# Designing a minibinder against a TIC 32-like short-chain dehydrogenase

A protein surface that mixes oily and charged groups poses a chemical problem: a binder must cover the former without stranding the latter away from water or a polar partner. This site on short-chain dehydrogenase TIC 32, chloroplastic-like, from Mesangiospermae, offered such a mixture, with aromatic, aliphatic and basic side chains spread over helices and loops.

Target sequence: MWWPFSRKEKEGSGFSSSSTAEEVTEGIDGTALTAIVTGASSGIGAETTRVLAMRGVHVIMGVKNMNAAKNIKETILKGIPSAKVDAMELDLSSMTSVRKFASEFISSSLPLNILINNAGIFGTPFMLSEDNIELQFATNHIGHFLLTNLLLDTMKKTTHESKKQGRIVNVSSQGHQFTYREGILFDKLNDQSSYQAFRAYGQSKLANILHANELARRLKEDGVDITANSLHPGAIATNIHRYNSVLTGLPGVVKKLLSYVVKNVQQGAATTCYVALHPQVRGISGEYFADSNIAKANSQGRDIDLAEKLWDFSMNLTK

The binder had 63 residues arranged in three helices.

Starting sequence: SMTFEDVQALIRKLAEEDGEKSAAFKQFLKNAEELYGEDGKTPERQKALVNIYVDQLIDLMNA

In silico complex, binder last:
Amino acid sequence: MWWPFSRKEKEGSGFSSSSTAEEVTEGIDGTALTAIVTGASSGIGAETTRVLAMRGVHVIMGVKNMNAAKNIKETILKGIPSAKVDAMELDLSSMTSVRKFASEFISSSLPLNILINNAGIFGTPFMLSEDNIELQFATNHIGHFLLTNLLLDTMKKTTHESKKQGRIVNVSSQGHQFTYREGILFDKLNDQSSYQAFRAYGQSKLANILHANELARRLKEDGVDITANSLHPGAIATNIHRYNSVLTGLPGVVKKLLSYVVKNVQQGAATTCYVALHPQVRGISGEYFADSNIAKANSQGRDIDLAEKLWDFSMNLTK
Amino acid sequence: SMTFEDVQALIRKLAEEDGEKSAAFKQFLKNAEELYGEDGKTPERQKALVNIYVDQLIDLMNA
Repeated sequence: MWWPFSRKEKEGSGFSSSSTAEEVTEGIDGTALTAIVTGASSGIGAETTRVLAMRGVHVIMGVKNMNAAKNIKETILKGIPSAKVDAMELDLSSMTSVRKFASEFISSSLPLNILINNAGIFGTPFMLSEDNIELQFATNHIGHFLLTNLLLDTMKKTTHESKKQGRIVNVSSQGHQFTYREGILFDKLNDQSSYQAFRAYGQSKLANILHANELARRLKEDGVDITANSLHPGAIATNIHRYNSVLTGLPGVVKKLLSYVVKNVQQGAATTCYVALHPQVRGISGEYFADSNIAKANSQGRDIDLAEKLWDFSMNLTK
Repeated sequence: SMTFEDVQALIRKLAEEDGEKSAAFKQFLKNAEELYGEDGKTPERQKALVNIYVDQLIDLMNA
């Protein structure tokens, strides 16, 4: 359909906040591609897995709860009998678990075209991981940073042998804009007196953006045909009827809440699937996406020096 | 559109009605009030904060 103004500056991907993961991948053949999706046992991760598998991608779910992953796999296979979906245990708060996952994946001799760093935790009290790293930063950033580094050679080999561009996708959040003033508290990461749960979440989600940007720069410099991008999925509601008594008790507030909830889970997985699989994203690297379009992170998310500093810091923590 | 007072009322009701997640909702409320007091200095920031609180509250409800 012709746009009445015929101007490229107003054309996007052709998708919007209402587009679903099925819609943004329609007609794309993902046969012979292999993907890892972290946090795949619920929510956006499960829908991302389902739609990639619908398009013929072999998906390995990296999950902490293997029983939940088994249920998701069974549900997917019931609707898509030809789907190729498997699960492997992954606790992103534990570098030992991340190293074991990567070693087992590499030993399987599977290729790897697409890595979707989707898992995350939100708003915990101050806690340290078993590796003595603040828990939101450990889980949301360091675990994915280490996983990506450990799998990068497999992705490089896959790209070279298949001649298909590799894609690394970091799921961030609008919450990245509410990080600490410094962006990343390098010197006070583990300092309980400086900890604010929402700012620590924002810190970890800013790190997801910075990691993708620095990785994109390094891969381009090295001539490696792998892209790295970040995104936010929007606000997603999945099971609001569970709270019927709350809904009936605050009808004015609920009406406002419902107008705020812009996405169901199918729409929430759209940007991830678009970035992971759509031909329009081929060759696009170091970008931040929202609603299946290129968007703009906050100024700290675009800070090249901060991204480099975070990389060096993260390398030191993952020795 | 939703105000911070609306968010507070919703969280308090969720904490009353969901015994399993009551402590998590109470902690969410405390954290949200702290950040709003620090960062909610303009109408633009107030709206941005409310948007993120709605997003994160929905995630907690779904957990």

All structures and binding changes were predicted by computation, and none was confirmed by measurement. Each mutant was built from and compared with the incumbent, the best design up to that point.

## Leu14 to Glu and Asn51 to Met

The mutant combining Leu14 to Glu and Asn51 to Met, set against the starting design, was a weaker predicted binder. Leu14 had rested against target Tyr243 and Val246, while Asn51 had hydrogen-bonded to target Tyr260. The mutant could not be placed reliably on the target. Either a charge in an oily patch or the loss of a polar partner may have hurt, and neither edit was kept.

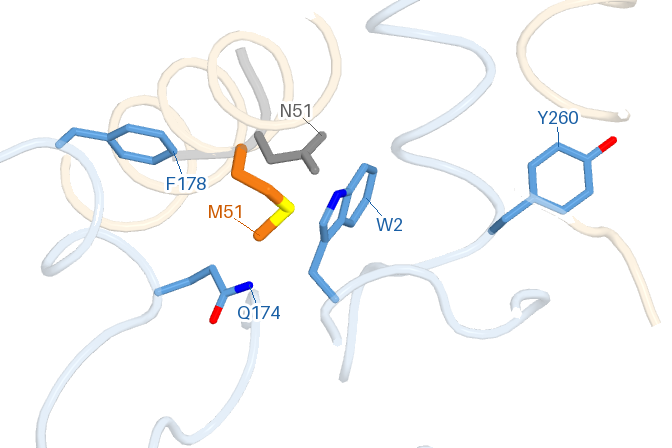
Binder Asn51 to Met, with the old side chain gray, the new one orange, and target residues including Gln174, Phe178 and Tyr260 blue. Each close-up shows one of several predicted models, with close polar atoms joined by dashes; the discussion ignores those that don't recur across predictions.

## Ile52 to Phe

With Ile52 changed to Phe, the modelled hold on the target was far firmer. In helix 3, isoleucine had contacted target Gln174, Gly175 and Phe178. Phenylalanine retained Gly175 and Phe178 and reached target Phe122 and Tyr201, suggesting that its larger, flat ring filled an aromatic pocket. Binder Met61 also gained a backbone hydrogen bond to target Arg242. This mutant became the incumbent.

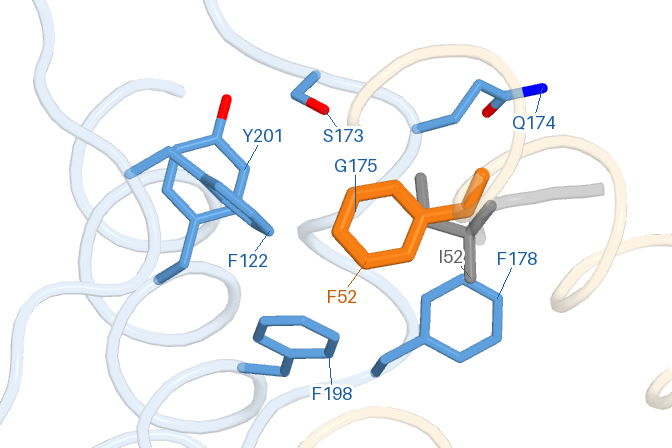
Binder Ile52 to Phe among target Phe122, Gly175, Phe178 and Tyr201.

## Ala32 to Tyr

There was reason to expect that Ala32 to Tyr made binding weaker. Both side chains only grazed target Phe198 from helix 2. Contacts shifted elsewhere: binder Tyr53 gained target Phe122 as binder Phe28 lost it, and binder Asp6 lost its packing against target Val253 and Lys256. The added bulk may have unsettled the fit, and Ala32 stayed.

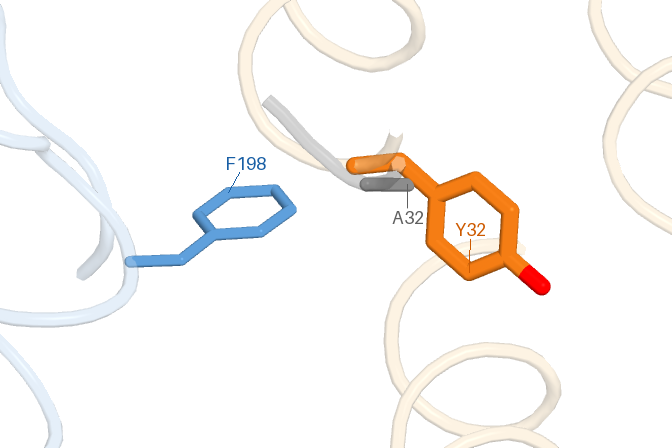
Binder Ala32 to Tyr beside target Phe198.

## Asp39 to Asn

The Asp39 to Asn mutant was compared with the incumbent, and its predicted binding was judged worse. Asp39, in helix 2, had formed a salt bridge with target Arg199, which asparagine scarcely reached. Because the two side chains are similar in size, the missing charge was the likely cause. Asp39 was retained.

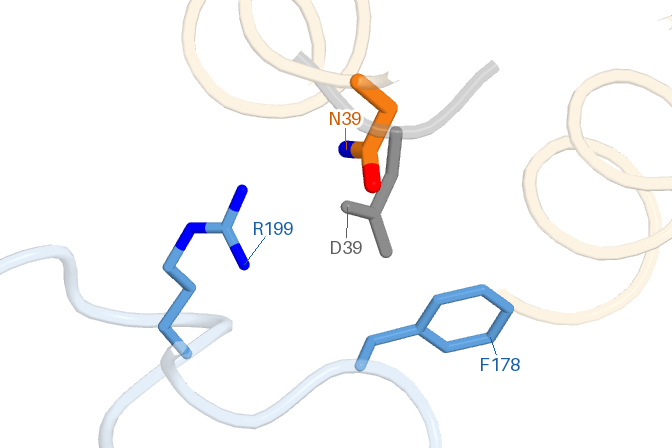
Binder Asp39 to Asn near target Phe178 and Arg199.

## Phe52 to Val

Phe52 to Val greatly weakened predicted binding. Valine fell back to the contacts isoleucine had made, giving up target Phe122 and Tyr201. This supported the inference that a smaller, branched side chain could not span the pocket. Phe52 stayed.

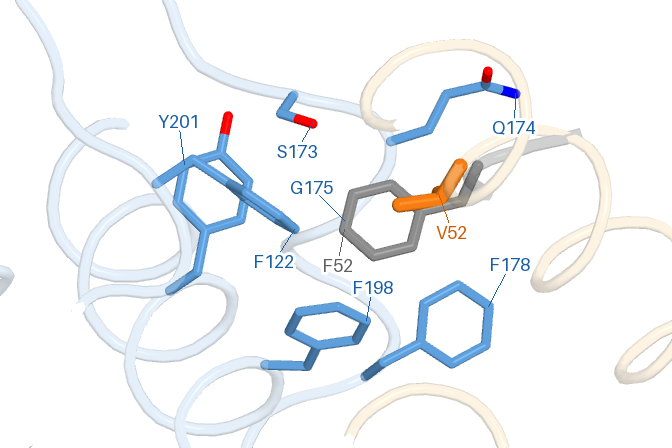
Binder Phe52 to Val among target Phe122, Gln174, Phe178 and Tyr201.

## Ser1 to Asp

For the Ser1 to Asp mutant, the computed strength of binding persisted. At the binder's N-terminus, either residue merely brushed target Lys256, and the new charge formed no salt bridge. The incumbent stood.

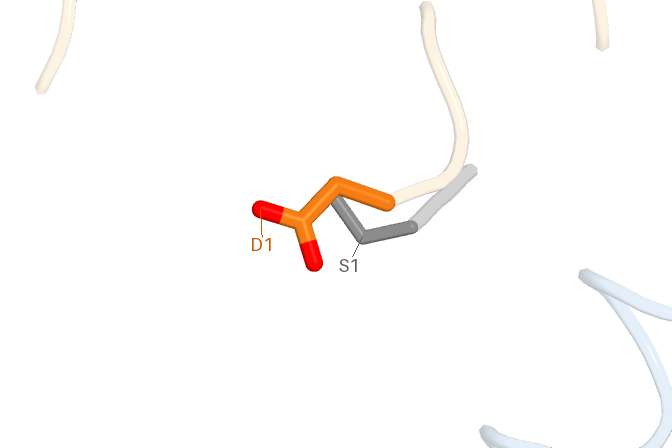
Binder Ser1 to Asp, with no target residue near enough to be drawn.

## Glu38 to Val

The Glu38 to Val mutant, set against the incumbent, was predicted to be a weaker binder. From helix 2, Glu38 had hydrogen-bonded to target Gln196 and formed a salt bridge with target Arg199. Valine could do neither, and a nonpolar group probably suited this polar patch poorly. Glu38 was kept.

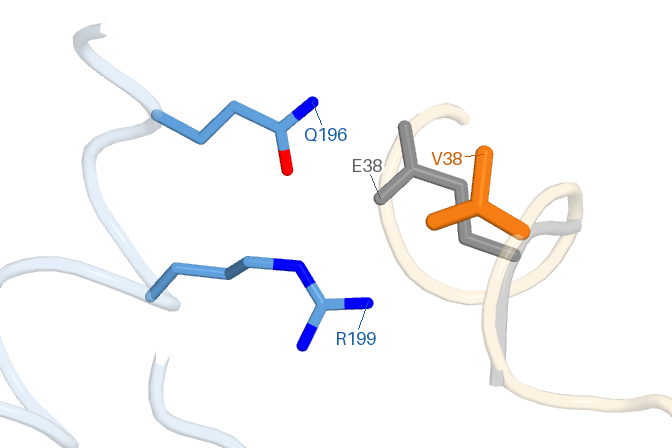
Binder Glu38 to Val near target Gln196 and Arg199.

## Phe28 to Met and Leu49 to Phe

With Phe28 to Met and Leu49 to Phe together, the predicted hold was far looser. Phe28 had lain against target Phe122 and Phe198, and Leu49 against target Phe178. No trustworthy bound arrangement emerged, so lost aromatic packing at 28 and crowding at 49 both remained conjectures. The pair was discarded.

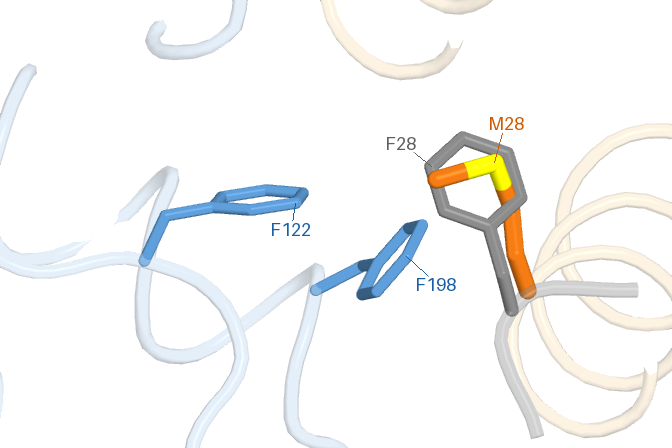
Binder Phe28 to Met beside target Phe122 and Phe198.

## Phe25 to Met

Phe25 to Met was expected to make binding neither stronger nor weaker. This helix 2 ring had only skimmed target Tyr243, and methionine found no lasting contact. Binder Met61 also lost contact with target Ile240, at no evident cost. The edit was not adopted.

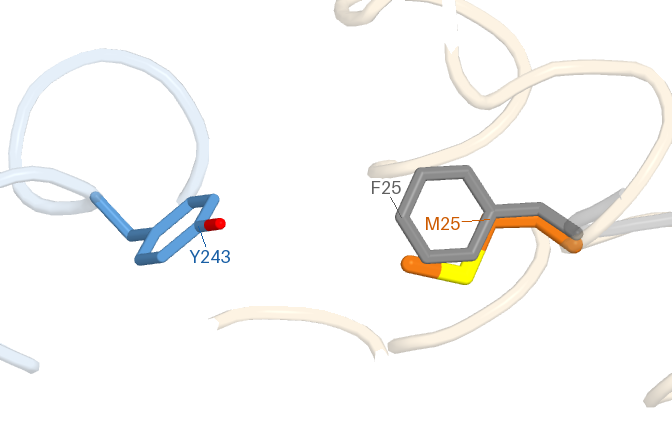
Binder Phe25 to Met near target Tyr243.

## Tyr53 to Phe and Ile58 to Leu

When Tyr53 to Phe and Ile58 to Leu were assessed together, computed binding was judged better. Both lay in helix 3. Position 53 shed its hydroxyl but stayed against target Phe198, which binder Phe52 now also reached. Ile58 had made only glancing contact with target Ile236, Thr238 and Ile240, whereas Leu58 settled onto target Ala237. Closer nonpolar packing may explain the gain, though neither edit could be credited alone. Both entered the incumbent.

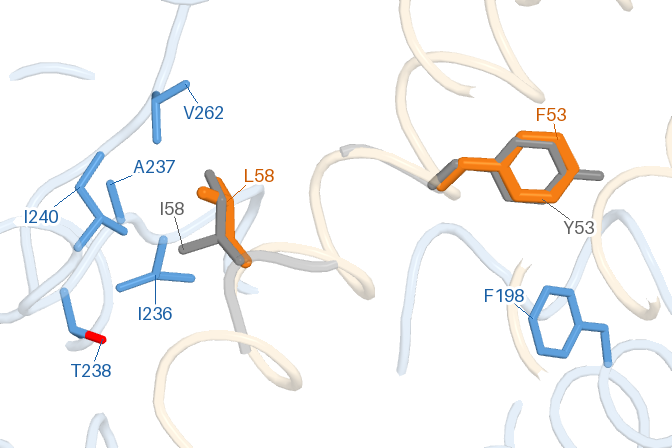
Binder Tyr53 to Phe and Ile58 to Leu, with target Phe198, Ala237, Ile240 and Val262.

## Gln56 to Lys

Gln56 to Lys improved predicted binding. In the incumbent, this helix 3 glutamine had touched target Phe122. Lysine kept that contact, lay against target Tyr201 and hydrogen-bonded to it. Its long hydrocarbon stem and terminal amine plausibly suited a tyrosine's ring and hydroxyl. Lys56 was carried forward.

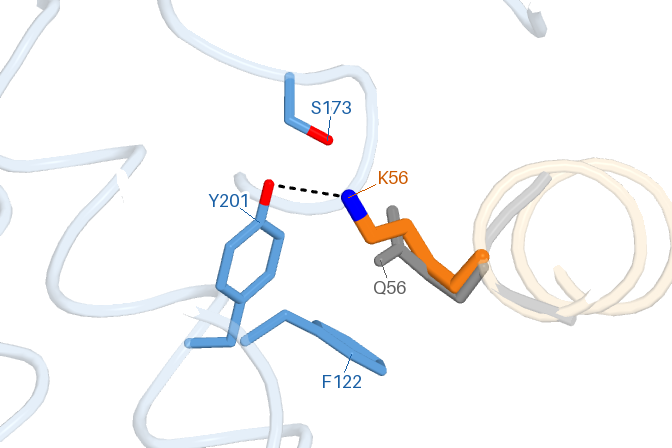
Binder Gln56 to Lys near target Phe122, Ser173 and Tyr201.

## Glu38 to Asp and Gly40 to Ala

With Glu38 to Asp and Gly40 to Ala, modelled binding strength held about level. The shorter aspartate lost the hydrogen bond to target Gln196 and the salt bridge to target Arg199, while loop position 40 made no stable contact either way. Given the earlier valine result, charge or polarity at 38 may have mattered more than those particular bonds, although compensation by Ala40 could not be excluded. Neither edit was kept.

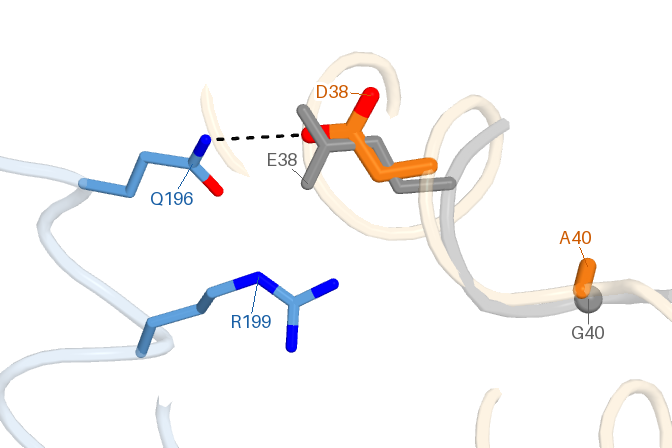
Binder Glu38 to Asp and Gly40 to Ala, with target Gln196 and Arg199.

## Lys13 to Trp and Val54 to Gln

The mutant carrying Lys13 to Trp and Val54 to Gln was a weaker predicted binder than the incumbent. In helix 1, tryptophan kept target Val246 and Leu250 and added Gly249; in helix 3, glutamine kept target Tyr260 and added Leu257. However, binder Leu14 lost target Val246, and binder Asn51 lost its hydrogen bond to target Tyr260. These losses may have outweighed the extra packing, and the pair was dropped.

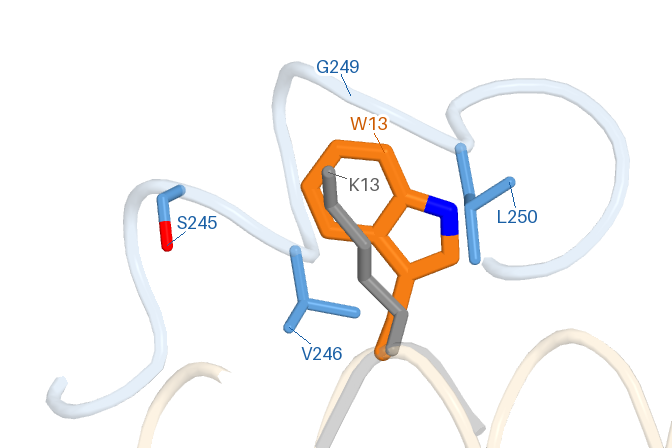
Binder Lys13 to Trp near target Ser245, Val246, Gly249 and Leu250.

## Leu58 to Met

Judged against the incumbent, the Leu58 to Met mutant's predicted hold was neither firmer nor looser. Leucine had contacted target Ala237 and Val262, and methionine kept only Ala237, suggesting some tolerance in side-chain shape. Leu58 remained.

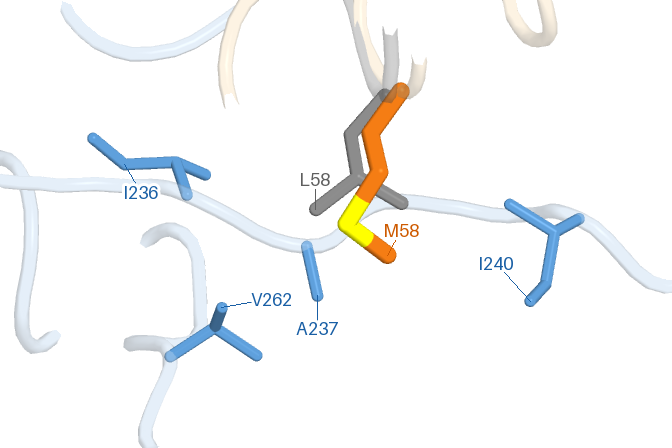
Binder Leu58 to Met among target Ile236, Ala237, Ile240 and Val262.

## Leu49 to Ile

There was reason to expect that Leu49 to Ile left binding much the same. Both isomers leaned on target Phe178 from helix 3, apparently supplying similar oily surfaces. A new backbone hydrogen bond between binder Ala63 and target Arg242 brought no clear benefit, and Leu49 stayed.

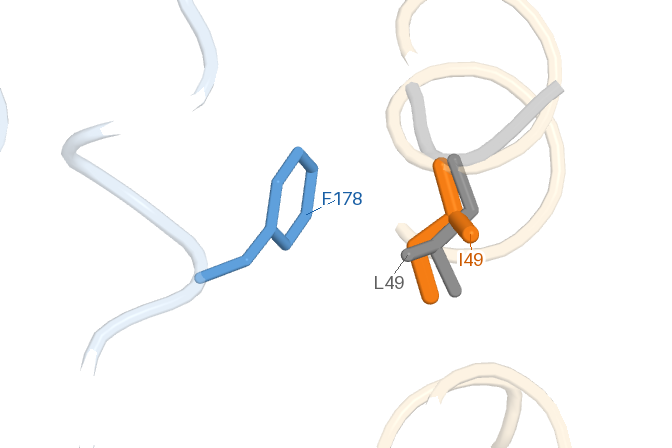
Binder Leu49 to Ile beside target Phe178.

## Ser1 to Asp in the Lys56 background

When Ser1 to Asp was made in this later incumbent, predicted binding strength again persisted. Serine had been marginally in touch with target Lys256, whereas aspartate now hydrogen-bonded to target Ser259. A bond at a presumably mobile chain end may be worth little, and the edit was left out.

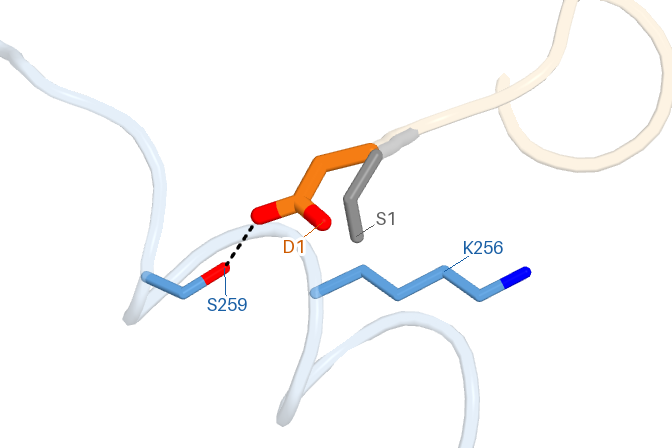
Binder Ser1 to Asp near target Lys256 and Ser259.

## Val54 to Phe

Val54 to Phe had no appreciable effect on computed binding. The ring kept valine's contact with target Tyr260 and extended to target Leu257 and Val262. The contacts did not explain why this brought no gain. Val54 was retained.

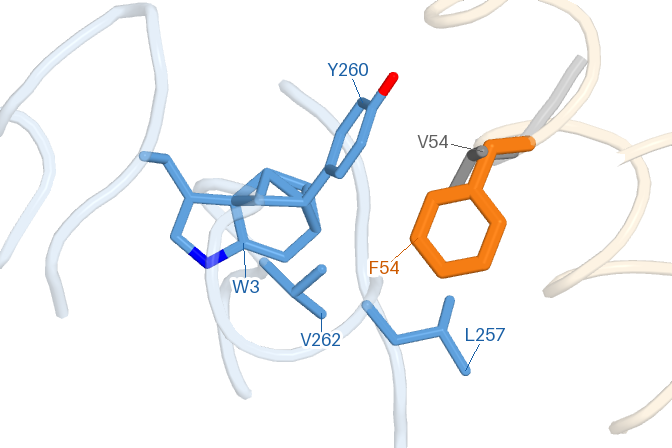
Binder Val54 to Phe among target Trp3, Leu257, Tyr260 and Val262.

## The resulting design

The best design combined Ile52 to Phe, Tyr53 to Phe, Gln56 to Lys and Ile58 to Leu, all in helix 3. It was predicted to bind far better than the start, with a confidently modelled interface.

Final sequence: SMTFEDVQALIRKLAEEDGEKSAAFKQFLKNAEELYGEDGKTPERQKALVNFFVDKLLDLMNA

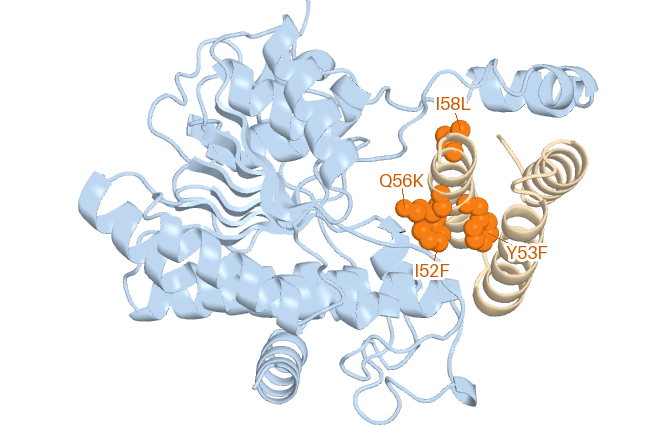
The final complex, with the target pale blue, the binder pale orange, and side chains that differ from the start as orange spheres.

## What this target wants from a binder

Above all, the predictions favored an aromatic ring at binder position 52, reaching target Phe122, Phe178 and Tyr201. They also favored Lys56 against target Tyr201, and Phe53 and Leu58 as a pair, with methionine tolerated at 58. Near target Arg199, they preferred acidic residues at binder positions 38 and 39. Leucine or isoleucine served at 49, and valine or phenylalanine at 54, while the edits at 1 and 25 mattered little.

The predictions argued against smaller branched residues at 52, tyrosine at 32, and removing the charge at 38 or 39. Less certainly, since the evidence came from paired edits, they favored preserving binder Leu14 and Phe28 on their hydrophobic patches and the hydrogen bond from binder Asn51 to target Tyr260. Extra contact alone did not reliably improve predicted binding.